Biochemist: Our target is the cell division protein ZapA, from bacteria, and our binder is a nanobody. Which surface does it cover?
Target sequence: MSREIEVQITGKKFVFQLADDVQPEEFLQVVEYVENKINKIKSRMNELDSLKLGLLTSINIAQDLFSLKKENEKLAQILGRIDTLLSPESEDGKLTVSLSS
Starting binder sequence: EVQLLESGGGLVQPGGSLRLSCAASGRTSSIKSYGWFRQAPGKGREFVATISTNTTLTYYGDSVKGRFTISRDNSKNTAYLQMNSLRAEDTAVYYCAASDREGGVSISESGYAYWGQGTQVTVSS

Structural biologist: It covers a helix and the edge of a neighbouring strand. The helix offers Pro24, Glu25, Leu28, Gln29, Val31, Glu32, Glu35, Asn36 and Asn39; the strand offers Ile5 to Ile9, with Thr10 in the loop beyond. So there is a greasy strip, Ile5, Val7, Leu28 and Val31, bordered by glutamates. The binder reaches it with CDR2, around residues 52 to 59, and CDR3, around 105 to 108. Residues are numbered sequentially along each chain, not by an antibody scheme. Nothing here is measured: the structures are predicted, and the binding verdicts come from scoring their interfaces.

Biochemist: The starting design is our first reference. Take Thr56Arg in CDR2. The threonine's side chain hydrogen-bonds to the target's Thr10 backbone and to Glu35, and its own backbone also bonds to Glu35. Does the substitution hurt binding?

Structural biologist: Yes, severely, by prediction, so the reference stands. The model no longer settles on a believable docking, so there are no new contacts to read. Arginine's bulk probably doesn't suit a spot where a small hydroxyl side chain was so well bonded.

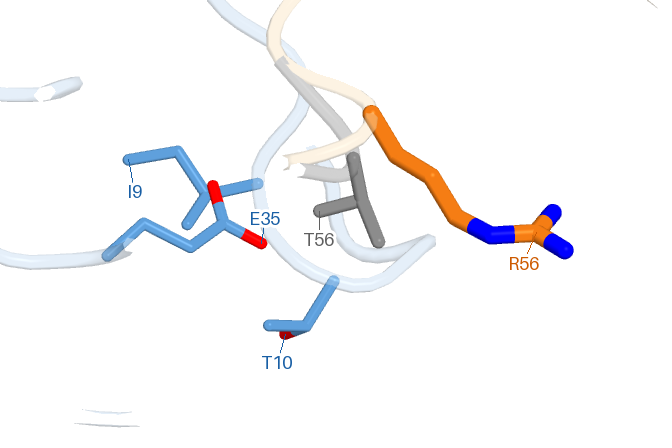
Close-up of Thr56Arg, with the old side chain in gray, the new one in orange and the target's Ile9, Thr10 and Glu35 in blue. Each close-up shows one of several predicted models, with close polar atoms joined by dashes; the description keeps to bonds found in a majority of the models.

Biochemist: Next is Thr58Ile. The threonine pairs with the target's Gln8, backbone to backbone. What verdict would you give it?

Structural biologist: Favourable; predicted binding goes up, and Ile58 joins the reference. The backbone pairing survives, and the isoleucine side chain now rests against Gln8. The likely gain is extra nonpolar contact at no cost to the pairing.

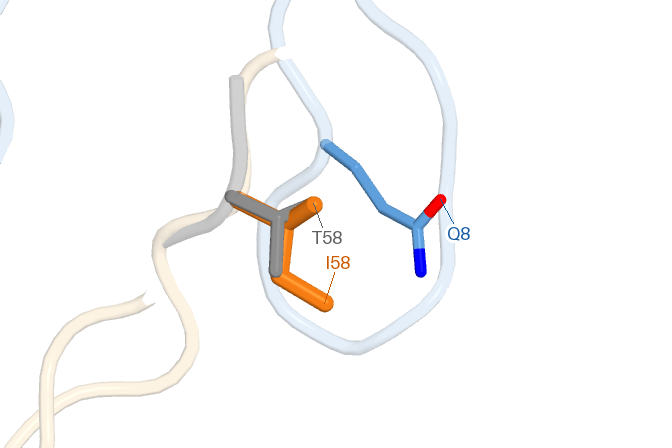
Close-up of Thr58Ile beside the target's Gln8.

Biochemist: Now Thr55Ser. In the reference, Thr55 lies against the target's Glu35. How would you characterise the outcome?

Structural biologist: Badly impaired binding, by prediction; Thr55 stays. Again no trustworthy docking emerges. Serine lacks threonine's methyl group, so some packing may be lost, but that alone hardly explains so large a drop.

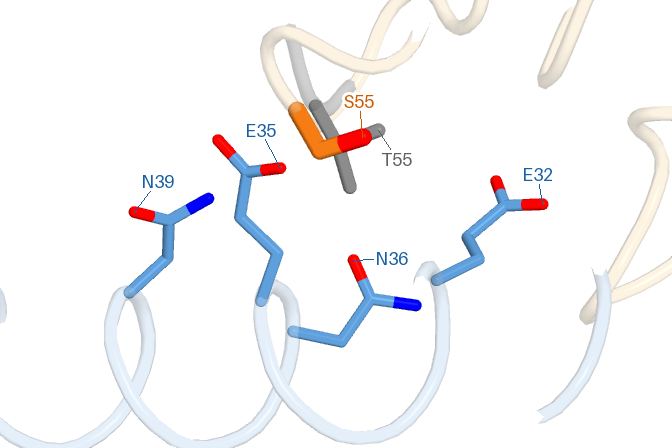
Close-up of Thr55Ser with the target's Glu32, Glu35, Asn36 and Asn39.

Biochemist: Over to CDR3, with Ile107Thr. The isoleucine's backbone hydrogen-bonds to the target's Glu25. Does the substitution strengthen, weaken or preserve binding?

Structural biologist: It preserves it, by this estimate, and the reference is unchanged. The backbone bond remains and the threonine side chain adds another to Glu25. Perhaps that polar gain merely offsets the loss of a greasier side chain.

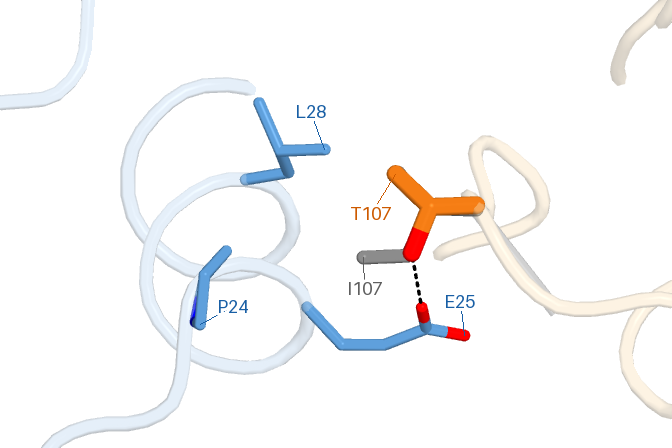
Close-up of Ile107Thr with the target's Pro24, Glu25 and Leu28.

Biochemist: Asn54Arg, then. Asn54 holds the target's Asn39 through a backbone hydrogen bond. How does the substitution change affinity?

Structural biologist: It probably raises it, so Arg54 is carried forward. The bond to Asn39 stays, and the arginine forms a salt bridge with the target's Glu32. The binder's Thr55 also gains contact with Glu32, while Val105 loses its own. A positive charge facing an acidic helix is the plausible reason.

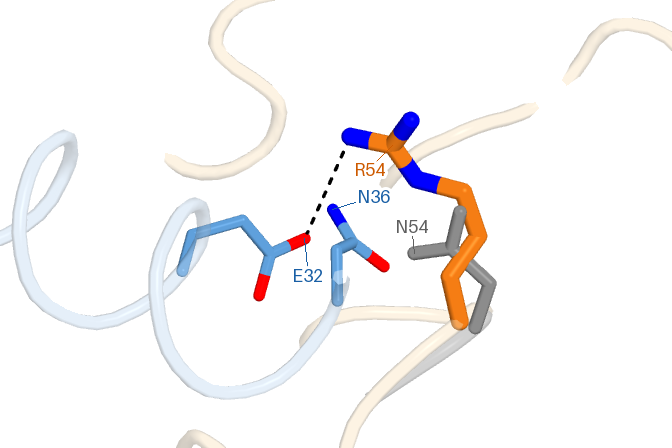
Close-up of Asn54Arg with the target's Glu32 and Asn36.

Biochemist: Leu57Tyr goes to the greasy strip, where the leucine sits against the target's Val7, Val31 and Glu32. Up, down or flat?

Structural biologist: Down, and by a wide margin in the predictions; Leu57 stays. The model finds no dependable docking. Tyrosine is larger and carries a polar hydroxyl, so it probably fits poorly where leucine was snug.

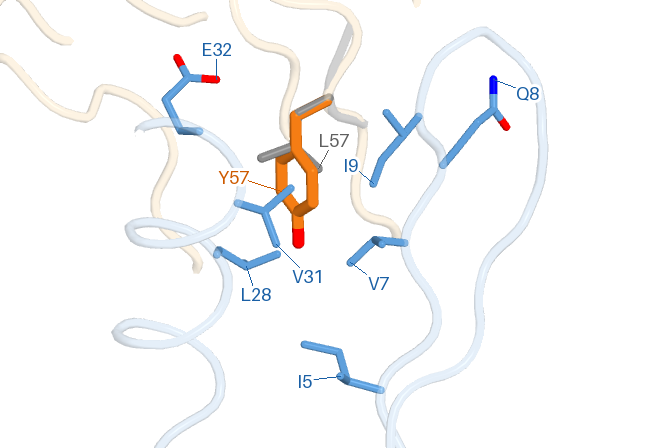
Close-up of Leu57Tyr, the variant laid onto the earlier design's pose, with the target's Ile5, Val7, Gln8, Ile9, Leu28, Val31 and Glu32.

Biochemist: Back to position 107 with Ile107Asn. The isoleucine still has its backbone bond to Glu25. Does asparagine hurt?

Structural biologist: No, predicted binding is essentially unchanged, and the reference keeps Ile107. Asn107 loses that bond and only grazes the target's Pro24, Glu25 and Leu28. Neighbouring CDR3 residues pick up contacts with Glu25, Leu28 and Gln29, which may compensate.

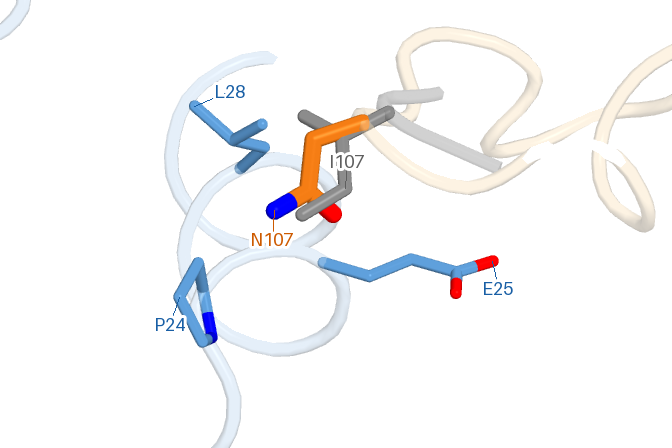
Close-up of Ile107Asn with the target's Pro24, Glu25 and Leu28.

Biochemist: Ser108Tyr is next door. Ser108 makes only glancing contact with the target's Glu25. Your verdict?

Structural biologist: Neutral; predicted binding is flat, and Ser108 stays. The tyrosine does lie against Glu25, but that added contact evidently isn't worth much here. The contacts don't say why.

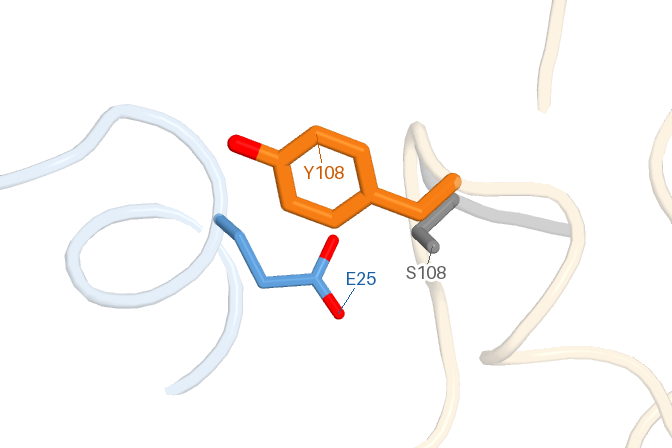
Close-up of Ser108Tyr beside the target's Glu25.

Biochemist: Now Ser106Tyr, where the serine hydrogen-bonds to that same Glu25. How would you characterise the outcome?

Structural biologist: Improved binding, by prediction, and Tyr106 enters the reference. The tyrosine swaps the hydrogen bond for broad contact with Glu25. The binder's Arg101 loses a salt bridge to Glu25, but Val105 gains contact with the target's Leu28 and Gln29, including a backbone bond to Gln29. The large aromatic ring probably covers more surface than serine could.

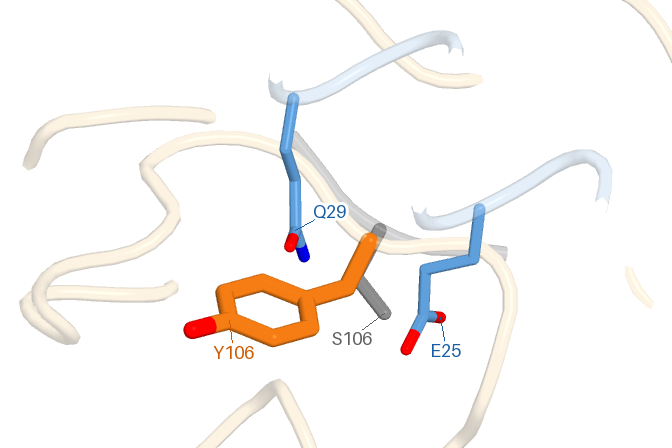
Close-up of Ser106Tyr with the target's Glu25 and Gln29.

Biochemist: Tyr106Val tests that ring, which rests on Glu25. Does it strengthen, weaken or preserve binding?

Structural biologist: It weakens it, by this estimate, so Tyr106 stays. Valine only skims Glu25, and Val105 loses its contacts with Gln29. A new salt bridge from the binder's Lys65 to the target's Glu6 doesn't make up for it. Valine is probably too small to replace the ring.

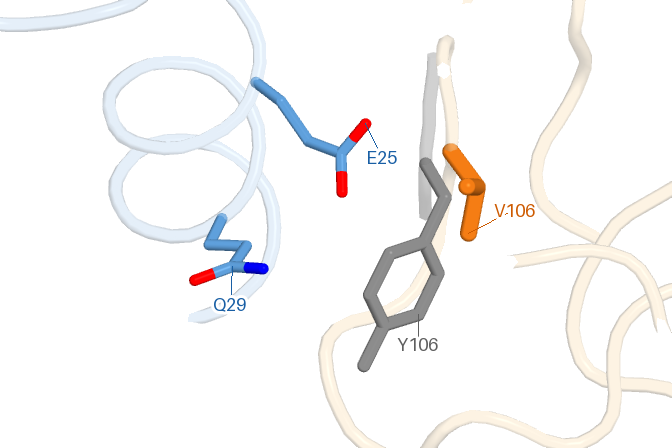
Close-up of Tyr106Val with the target's Glu25 and Gln29.

Biochemist: Ser52Arg puts another positive charge near the target's Glu32, to which Ser52 already hydrogen-bonds. How does affinity change?

Structural biologist: It probably falls, and a long way; Ser52 stays. Arg52 does form a salt bridge with Glu32. However, the binder's Leu57 loses contact with Val7 and Leu28, and Thr55 with Asn36. The bulky arginine may disturb its neighbours, at a cost its charge doesn't repay.

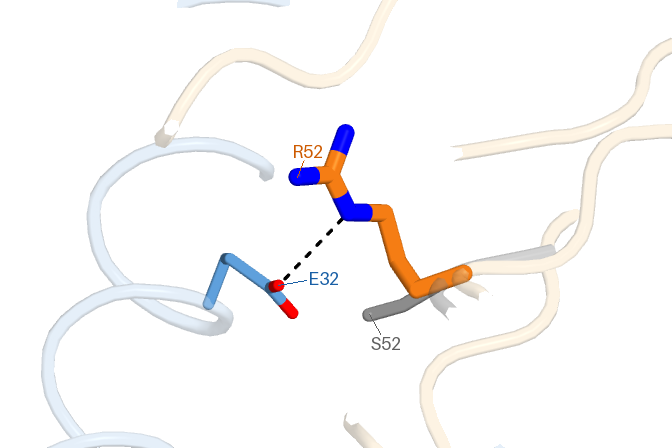
Close-up of Ser52Arg beside the target's Glu32.

Biochemist: Ile58Val trims the isoleucine that lies on Gln8 and pairs with its backbone. Up, down or flat?

Structural biologist: Flat, as predicted; Ile58 is kept. Valine retains both the pairing and the contact with Gln8. The two side chains are similarly nonpolar, so one fewer carbon seems to matter little.

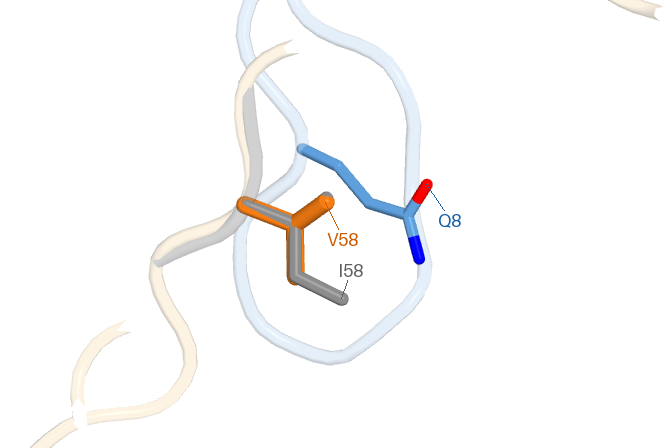
Close-up of Ile58Val beside the target's Gln8.

Biochemist: Thr56Ser revisits the residue bonded to Thr10 and Glu35. Does it hurt?

Structural biologist: No, binding is predicted to be essentially unchanged, and Thr56 remains. Serine keeps every hydrogen bond and loses only some packing against Glu35. The shared hydroxyl is probably what counts.

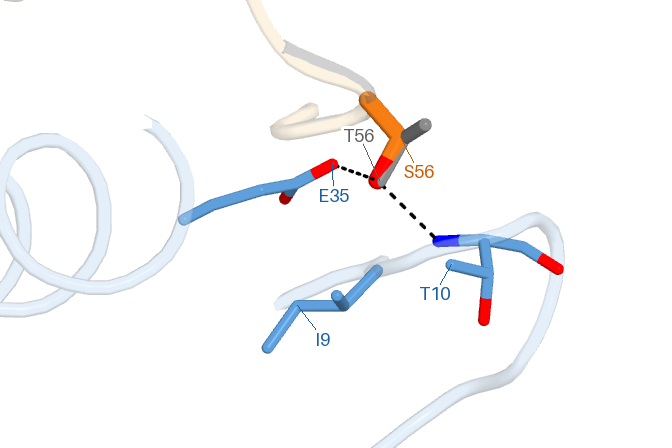
Close-up of Thr56Ser with the target's Ile9, Thr10 and Glu35.

Biochemist: Val105Arg replaces a valine that sits against Leu28, Gln29 and Glu32 and bonds to Gln29 through its backbone. Your verdict?

Structural biologist: Unfavourable; predicted binding goes down, and Val105 stays. Arg105 shifts to Glu25 and gives up all the valine's contacts, while Leu57 loses Val7 and Glu32. A charged side chain is probably a poor substitute for a greasy one beside Leu28.

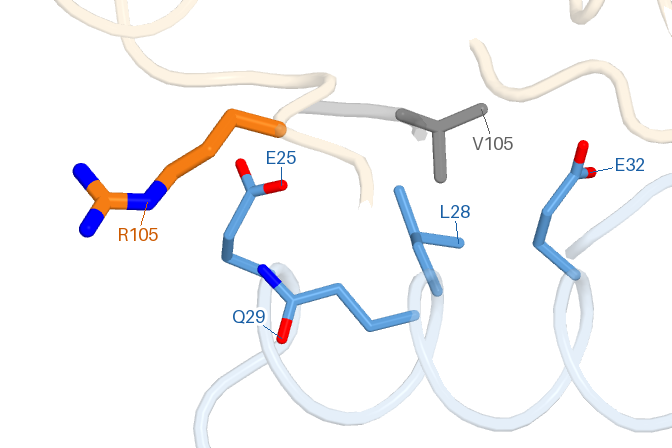
Close-up of Val105Arg with the target's Glu25, Leu28, Gln29 and Glu32.

Biochemist: Tyr106Gly removes the side chain resting on Glu25 altogether. How would you characterise that?

Structural biologist: Impaired binding, by prediction; Tyr106 is retained. Glycine hardly meets Glu25, and Val105 again loses Gln29. Salt bridges appear from Arg54 to Glu32 and Lys65 to Glu6, yet they don't rescue it. Losing the ring's contact is the likely cause.

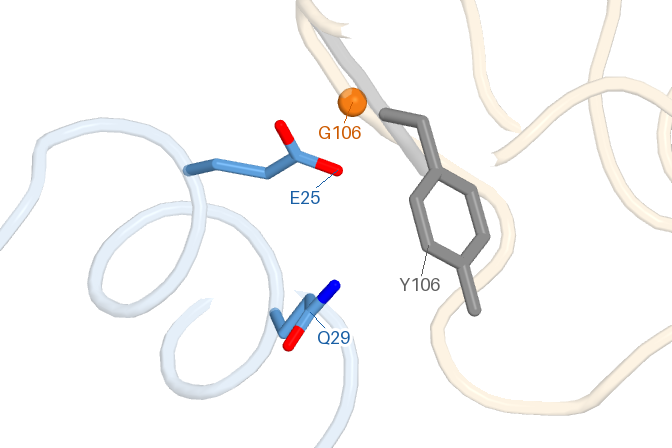
Close-up of Tyr106Gly with the target's Glu25 and Gln29.

Biochemist: Thr56Arg returns, now in the improved reference, where Thr56 has the same bonds to Thr10 and Glu35. Does it strengthen, weaken or preserve binding?

Structural biologist: It weakens it, by this estimate, and Thr56 stays. This time the docking can be read: Arg56 touches Thr10 but has lost all the hydrogen bonds, and Leu57 loses Leu28. Arginine's size probably prevents it from replacing threonine's compact bonding.

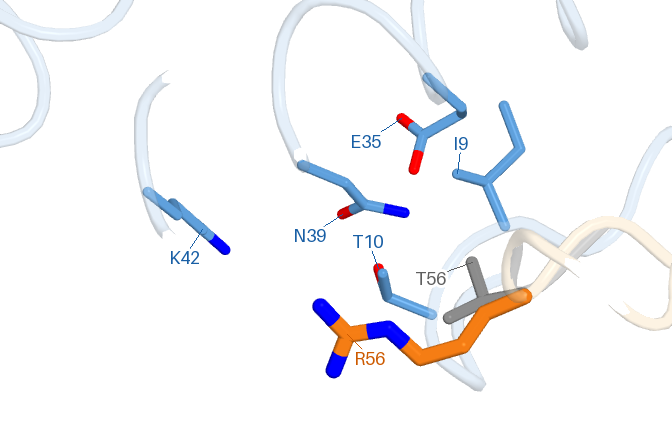
Close-up of Thr56Arg in the later reference, with the target's Ile9, Thr10, Glu35, Asn39 and Lys42.

Biochemist: And Ile107Met? The isoleucine now lies against Pro24, Glu25 and Leu28, with its backbone bonded to Glu25. How does affinity change?

Structural biologist: It probably doesn't, so Ile107 stays. Methionine keeps all those contacts, though Leu57 loses Leu28. Both side chains are nonpolar and of similar size, which fits a flat result.

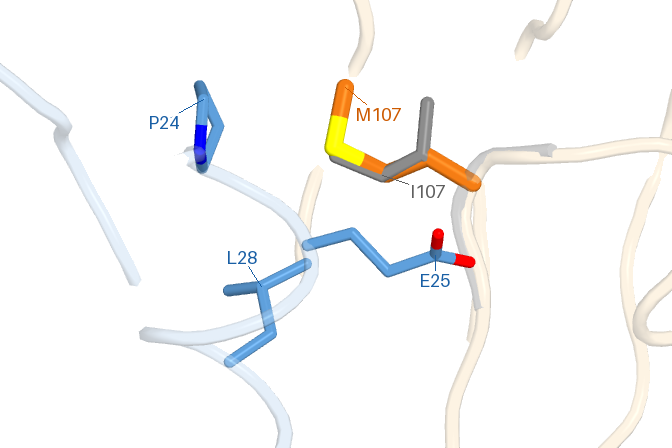
Close-up of Ile107Met with the target's Pro24, Glu25 and Leu28.

Biochemist: That was the last step. Where does the reference end up?

Structural biologist: With three substitutions, Asn54Arg, Thr58Ile and Ser106Tyr. It is predicted to bind far better than the starting design, though real binding remains untested.
Final binder sequence: EVQLLESGGGLVQPGGSLRLSCAASGRTSSIKSYGWFRQAPGKGREFVATISTRTTLIYYGDSVKGRFTISRDNSKNTAYLQMNSLRAEDTAVYYCAASDREGGVYISESGYAYWGQGTQVTVSS

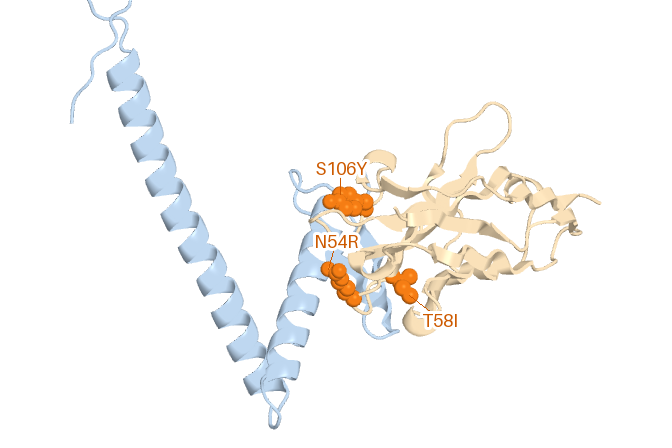
The whole final complex, with the target in pale blue, the binder in pale orange and the side chains that differ from the start as orange spheres.

Biochemist: So what does this surface want from a binder?

Structural biologist: The predictions favor a CDR2 that fits closely. Position 57 wants leucine on the greasy strip, not tyrosine. Position 56 wants a small hydroxyl side chain, threonine or serine, and arginine fails there twice. Position 55 favors threonine over serine, for reasons the contacts leave unclear. Position 58 does well with isoleucine or valine, alongside its backbone pairing.

Biochemist: And the glutamates? They seem to invite positive charge.

Structural biologist: Only in the right place. Arginine helps at 54, although its salt bridge to Glu32 is absent from the final model, so that explanation is tentative. At 52 it forms the salt bridge and still loses badly, so keep serine there. In CDR3, position 105 prefers valine to arginine, and 106 prefers tyrosine to serine, valine or glycine. Positions 107 and 108 tolerate what was tried, so they offer freedom more than gain. Tyr59, which lies on Ile5, Glu6 and Leu28, was never varied, so its importance is only presumed. Above all, avoid buying one new charge contact at the expense of the packing around Leu57.